A binder for this site has to cover exposed hydrocarbon while accommodating the charges around it. The target is the response regulatory domain of ArcB, the aerobic respiration control sensor protein of Escherichia coli. Its helices and loops present leucine, isoleucine, valine and proline side chains alongside acids and lysines, which are costly to take out of water unless they find a partner.

Target sequence: NVLLVEDIELNVIVARSVLEKLGNSVDVAMTGKAALEMFKPGEYDLVLLDIQLPDMTGLDISRELTKRYPREDLPPLVALTANVLKDKQEYLNAGMDDVLSKPLSVPALTAMIKKFW

Starting design, a helical minibinder of 94 residues: SLSPLETAIKLLRVLIREMKDILKRGGKPTDKLVTIVMTALNFILHEKIIEGDDVEDFMKALRKRFEIDLRKPIERDVEIAEKFLKALEEEEAQ

In silico complex, binder last:
């Protein structure tokens, strides 16, 4: 089960299609507030966090989750960003486990999912 | 209802029109809009037309040829996306 935090309909369609073809169920949160309300320890095997959301950043979500729960209770948190190299230190400081670049690509998304299985 | 592939094609068509309208008005498409268009192209290529290695080589050549930076959209991105969409429409008419 995957929590996808993404406000752009096309990105949701692409990510959901790939994840479901690989046998995952997907819950979608289109705001950071919704993501924080939907997340429960043990329910998700992976969280994909778009960095730019309408109400907050994906980094804010990661910081809040790592504040609320011990690391062993958190699934992998993977950031979606347009600039992986420029933002990498911020992702690590916020508790992210990996980063995936935009534009989203089917092979990159597939490889990332397989990495955590 | 529409498959993810059909949805991506319809969105790409709409977004290409929007980019053309912005450019016609002397504006500049946002990096966000360009990123969405490039995501749609990648998805469609992988689902319909070209296997993985060929798609990545195509996208790399596209980026290099047109110096595509997600922060610097160019008119050539719109033209290439439009040509690709027309080729898809011709193939589906078969």

The structures and binding outcomes here are all predictions, with no experimental measurements behind them. Each round edits the best binder so far, called the parent. Residues belong to the binder unless identified as the target's.

Round 1 makes P4→S/K32→E/N42→W/F43→Y, replacing a proline in helix 1 and, in helix 2, reversing a charge and enlarging two side chains. The starting design cannot be placed reliably on the target, so its residues have no assignable contacts. The variant comes out behind in the prediction. Its placement is also uncertain, leaving the loss unexplained.

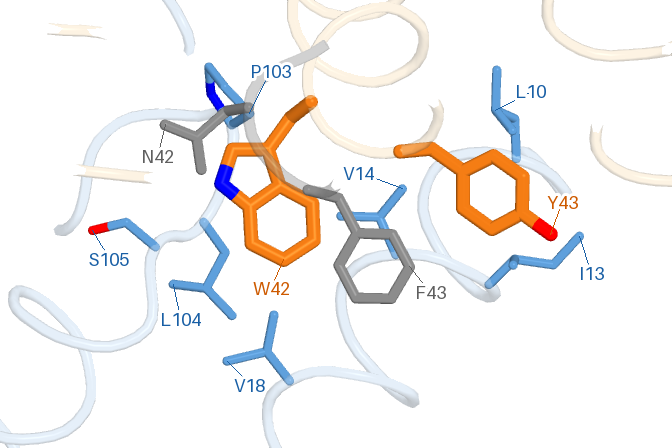
N42→W/F43→Y near target L10, V14 and L104, with old side chains in gray, new ones in orange and target residues in blue. Each close-up shows one of several predicted models, with close polar atoms joined by dashes; only those that persist from model to model count as bonds in the text.

Round 2, T7→I/T39→L/F43→W/E47→Y, adds hydrophobic bulk to helices 1 and 2. It is predicted to impair binding. No dependable pose emerges, which suggests that extra nonpolar surface alone is not enough.

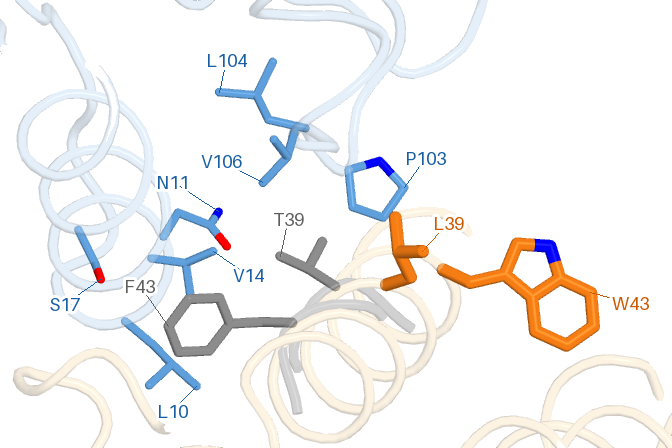
T39→L/F43→W with target V14, S17, L104 and V106.

In round 3, P4→I/H46→W puts a branched hydrocarbon in helix 1 and a larger ring in helix 2. The result is inferior by the score, with no trustworthy contacts to say why.

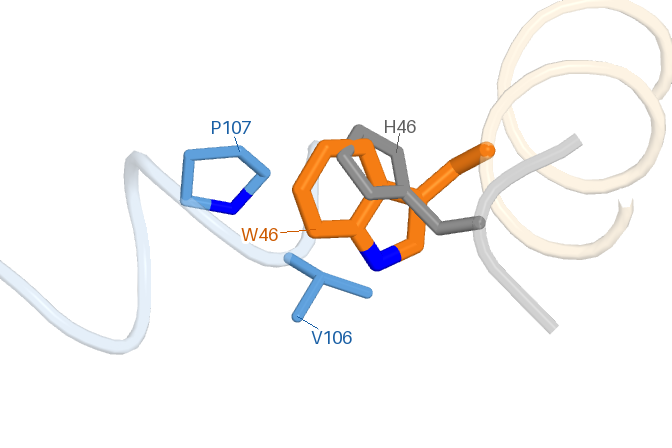
H46→W beside target V106 and P107.

Round 4 tries T7→I/H46→I/E47→Q/R71→D, adding two helical isoleucines, neutralizing an acid and reversing a loop charge. It falls behind in the prediction, and its position on the target remains unresolved.

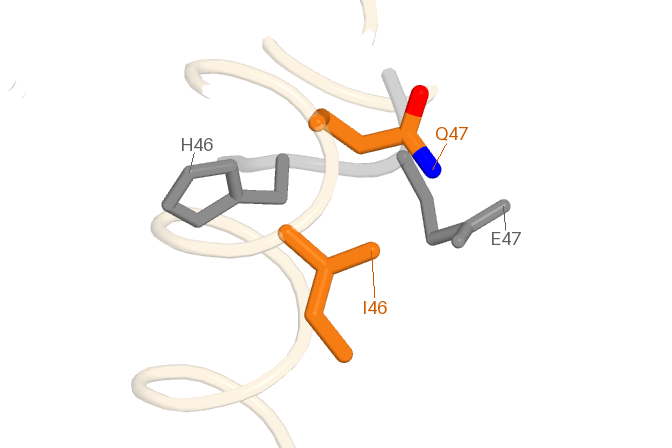
H46→I/E47→Q, with the old binder laid onto the new pose and no target residue near enough to draw.

Round 5, I36→E/T39→L, makes one helix 2 position charged and another, a turn away, more hydrophobic. The pair is predicted to impair binding. Without a reliable pose, the cause stays open.

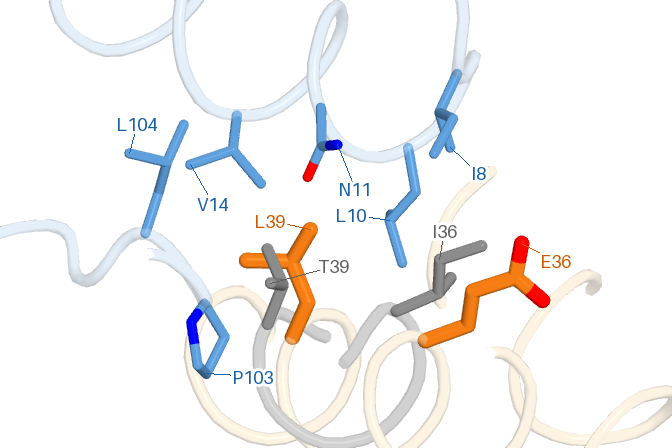
I36→E/T39→L with target I8, L10, V14 and L104.

Round 6 spreads A8→M/L11→F/F43→N/E56→L over three helices, enlarging two nonpolar residues, trading a ring for an amide and removing an acid. By the score this design is inferior, and it too lacks a settled interface.

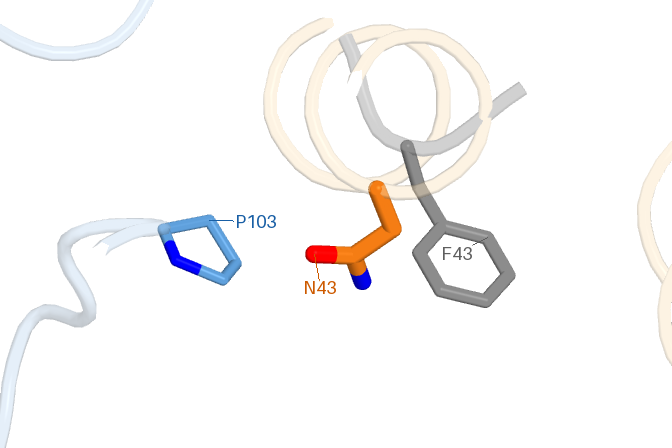
F43→N near target P103, with the old binder laid onto the new pose.

Round 7 isolates E47→Q, which keeps the shape of this helix 2 residue but removes its charge. It comes out behind in the prediction. The charge may therefore be useful, although neither model reliably identifies a partner.

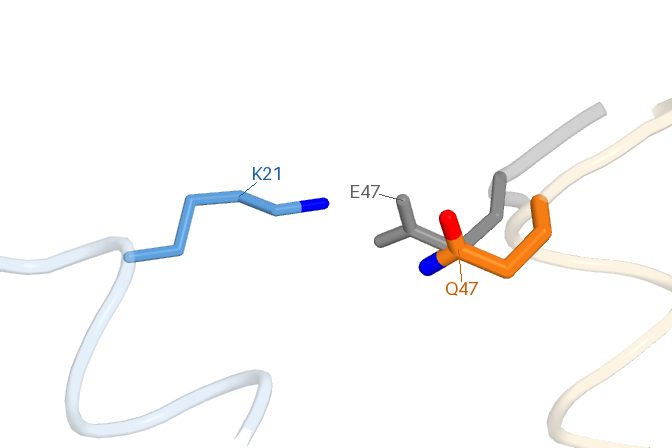
E47→Q beside target K21.

Round 8, T35→S, removes one methyl group from helix 2. This is predicted to improve binding, and the variant becomes the parent. The binder now has a credible pose, with S35 grazing target K102 and P103. Plausibly the helix runs so close to this target loop that branched threonine crowds it, whereas serine fits.

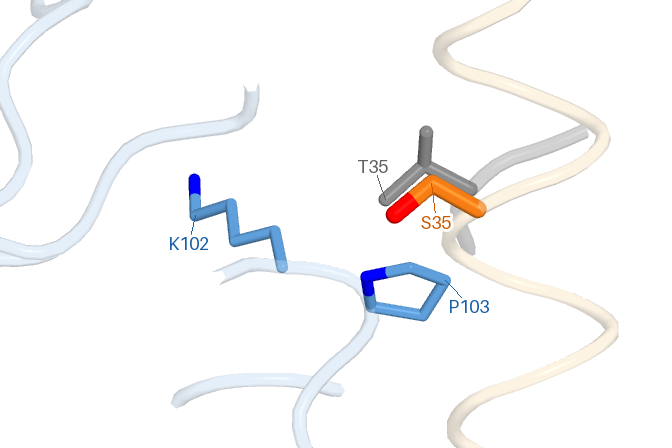
T35→S beside target K102 and P103.

Round 9 makes T30→K/I36→S/M38→L/E90→K. In helix 2, I36 rests against target I8 and L10, and M38 against target P103; T30 in a loop and E90 in helix 4 make no lasting contact. The prediction is about level, so the parent stays. S36 only brushes the partners of I36, while L38 keeps the proline contact. K32 trades packing against target I8 for a salt bridge to target D7, L11 meets target E9, and R63 hydrogen-bonds to the backbone of target P103. Gains and losses may cancel.

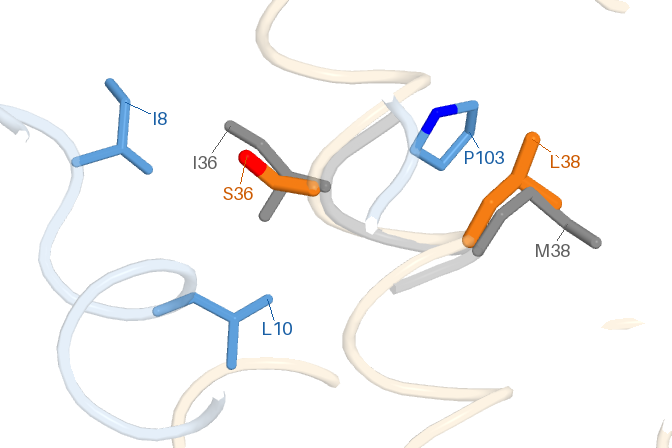
I36→S/M38→L with target I8, L10 and P103.

Round 10 is L23→I/H46→D. L23 in helix 1 has no regular target partner, whereas H46 lies against target V106 and P107. The variant is inferior by the score, and its pose becomes uncertain. An acid may be a poor substitute for a ring beside nonpolar residues, but only in some contexts, and the branched I23 could instead be disturbing its helix.

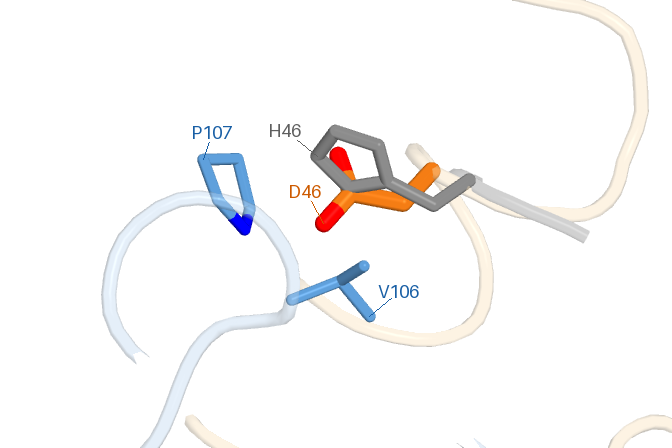
H46→D beside target V106 and P107.

In round 11, K32→Y replaces the helix 2 lysine that leans on target I8. The edit is predicted to impair binding, and the binder is no longer reliably placed. With target D7 and D50 in this region, a flexible cation probably suits it better than a neutral ring or the glutamate included in round 1.

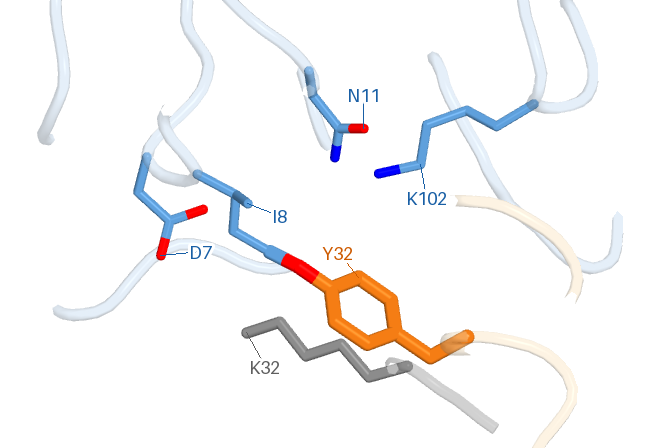
K32→Y with target D7, I8, N11 and K102.

Round 12 tests M38→L alone, at the contact with target P103. It roughly ties by the score and is not kept. Either hydrophobic side chain seems acceptable, though the leucine variant's pose is too uncertain to confirm the contact.

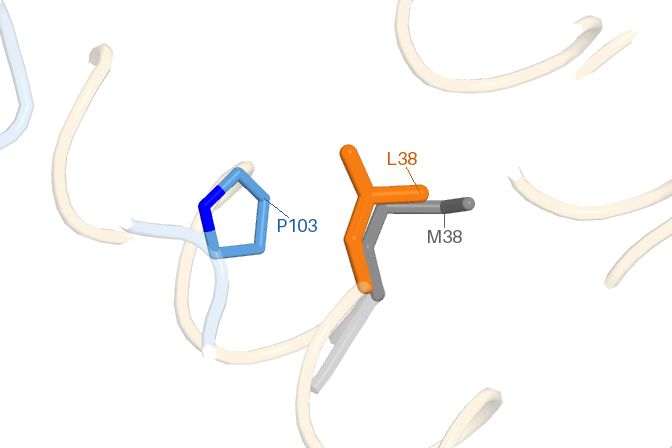
M38→L beside target P103.

Round 13 combines I36→S/H46→D/E67→A/K72→V. I36 covers target I8 and L10, and H46 covers target V106 and P107; E67 in helix 3 and K72 in a loop have no steady partners on the target. This design comes out far ahead in the prediction, and all four edits pass into the parent.

The binder shifts on the site. S36 still lies against target I8 and L10, while D46 makes no persistent contact. S1 now meets target E20, and K10 and L11 take over target I13 from T7. L11 leaves target L10, and N42 leaves target S105. The gain may come from this reseating, but no edit can claim it alone: I36→S appeared earlier in a neutral set and H46→D in a losing one.

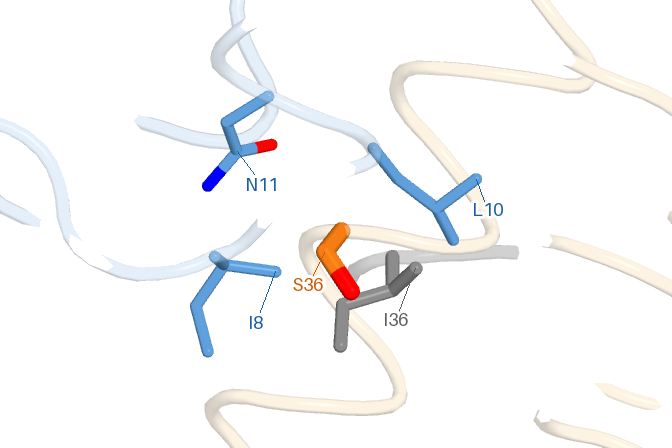
I36→S with target I8, L10 and N11.

Round 14 pairs D21→K/M38→L, reversing a helix 1 charge that has no stable target contact and revisiting the methionine on target P103. The variant is slightly superior by the score and becomes the parent. L38 holds the proline, K21 finds no partner, and F43 gains contact with target S17. Since M38→L alone was neutral on the earlier parent, the small gain may reflect the charge reversal or the shifted setting.

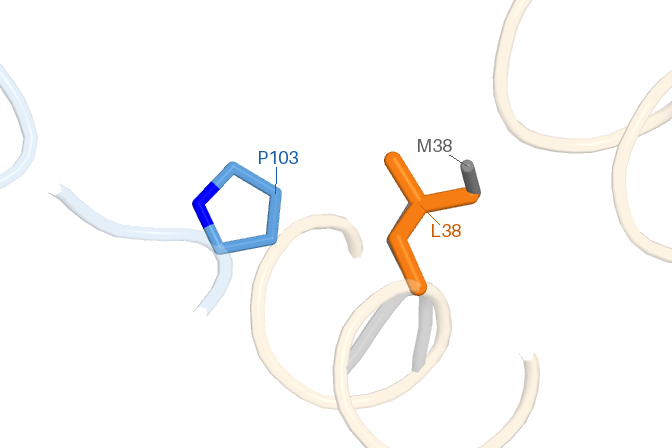
M38→L next to target P103.

Round 15, F58→R/F84→V, replaces phenylalanines in helices 3 and 4, neither of which engages the target. It is predicted to impair binding. The new residues do not engage it either, but F43 loses target V18 while L11 gains target L10. Removing the rings may disturb the binder's own packing and so alter its binding face.

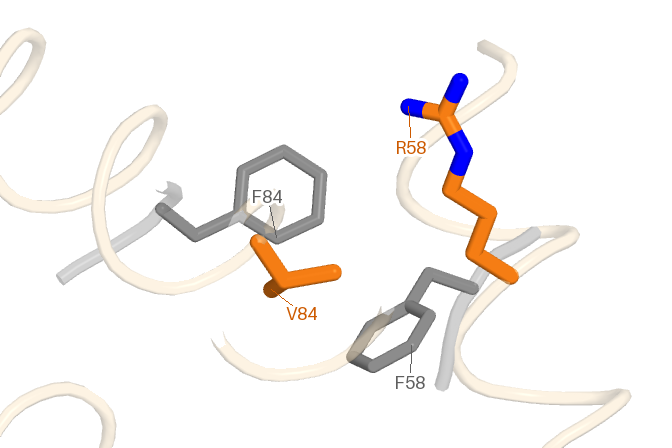
F58→R/F84→V, with no target residue near enough to draw.

Round 16 makes S1→N/L2→K/K10→W/R17→N. At the chain's start, S1 touches target E20 and L2 skims it; in helix 1, K10 lies along target I13 and R17 forms a salt bridge with target E9. The variant comes out behind in the prediction. N1 retains its contact and K2 has none. W10 keeps target I13 and hydrogen-bonds to target E9, but N17 loses the salt bridge. L15 gains target L10 as A40 loses it, and F43 leaves target V18. The missing charge pair is a plausible cost, though it is not tested alone.

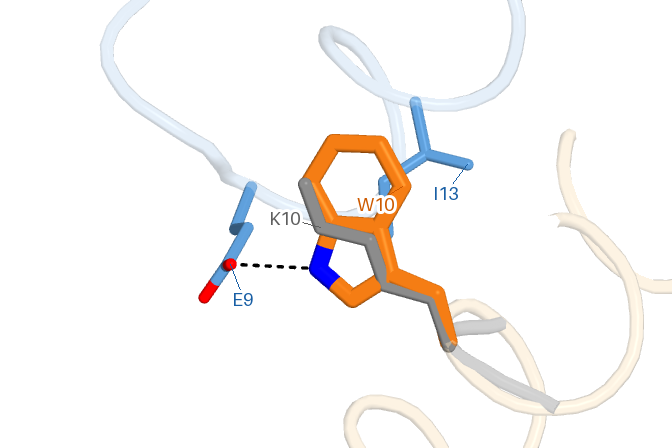
K10→W with target E9 and I13.

Round 17 is T30→D/S35→T/S36→V/E79→K. S35 lightly touches target K102 and P103, S36 sits against target I8 and L10, and T30 and helix 4's E79 lack steady contacts. The design is far inferior by the score and loses its defined pose. Both serines have become branched residues. Round 8 makes the restored threonine the likeliest cause, especially as position 36 has accommodated isoleucine.

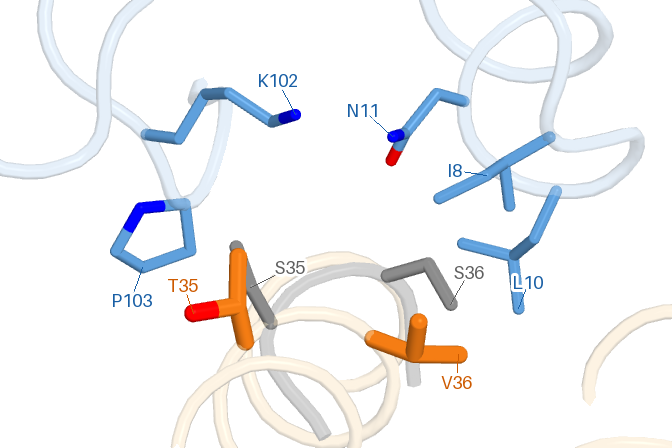
S35→T/S36→V with target I8, L10, K102 and P103.

In round 18, L15→Y enlarges a helix 1 residue that just reaches target L10. Predicted binding is essentially unchanged, and the parent stands. Y15 makes the same glancing contact. N42 and D46 gain hydrogen bonds to the backbone of target L104 and V106, respectively, and L11 gains target L10. These gains apparently offset the losses: S36 leaves target I8, A40 leaves target L10, and F43 leaves target V18.

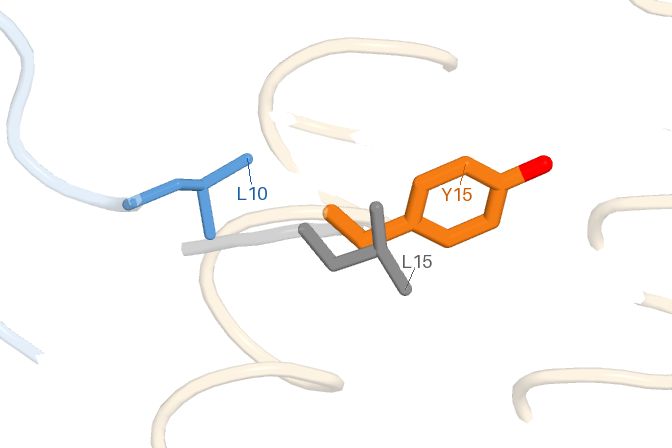
L15→Y beside target L10.

Round 19, E18→N/E90→K, replaces acids in helices 1 and 4 that make no sustained target contact. It comes out about even in the prediction and is not carried forward. N18 brushes target L10 and K90 has no partner, so both positions seem peripheral.

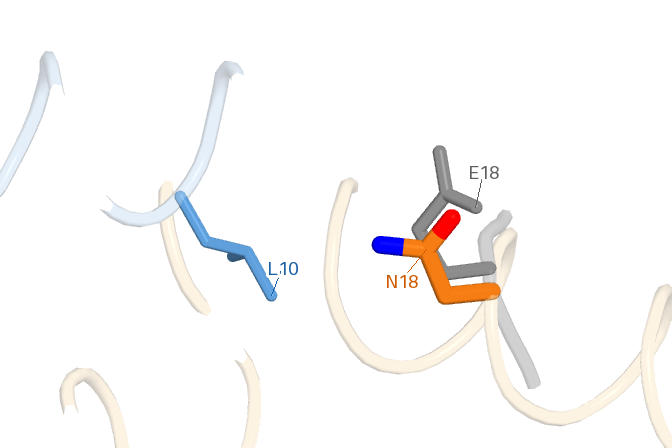
E18→N beside target L10.

The best design overall is the parent from round 14, carrying D21→K/T35→S/I36→S/M38→L/H46→D/E67→A/K72→V. It comes out far ahead of the start in the prediction, with a confidently modelled interface.

Final sequence: SLSPLETAIKLLRVLIREMKKILKRGGKPTDKLVSSVLTALNFILDEKIIEGDDVEDFMKALRKRFAIDLRVPIERDVEIAEKFLKALEEEEAQ

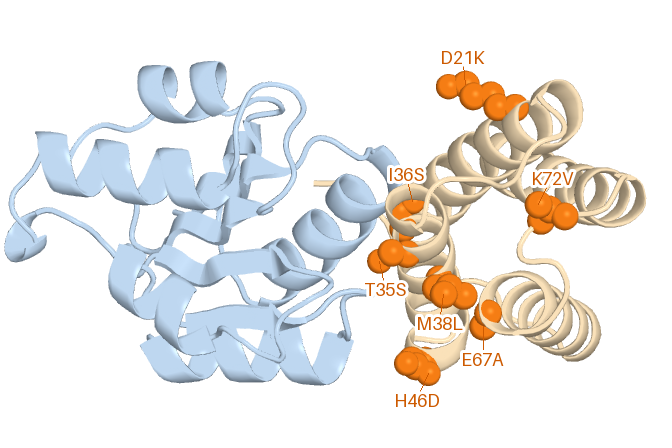
The final complex, with the target in pale blue, the binder in pale orange and side chains that differ from the start as orange spheres.

For this target, the predictions favor a largely nonpolar center supplied by binder helices 1 and 2. In helix 1, L11 covers target I13 and V14, binder V14 meets target E9 and L10, and K10 lies against target I13. In helix 2, L38 rests on target P103, A40 on target L10, and the aromatic F43 spans target V14, S17, V18 and V106. T39 packs against target V14 and L104 while hydrogen-bonding to the latter's backbone. Most of these roles are read from the model and were not isolated by single edits.

Around that center, the predictions favor complementary charges: R17 for target E9, E47 for target K21, and K32 for target D7 and D50. K32 also lies against target I8 and hydrogen-bonds to the backbone of target Q52. Position 35 does better with a small, unbranched serine beside target K102 and P103, while position 36 accepts serine or isoleucine against target I8 and L10.

The predictions argue against threonine at 35, removing the charges at 17, 32 or 47, and replacing F58 and F84 together. They also give no reward to the larger aromatic residues tried along the binding face, which suggests that close fit and paired charges matter more here than added bulk.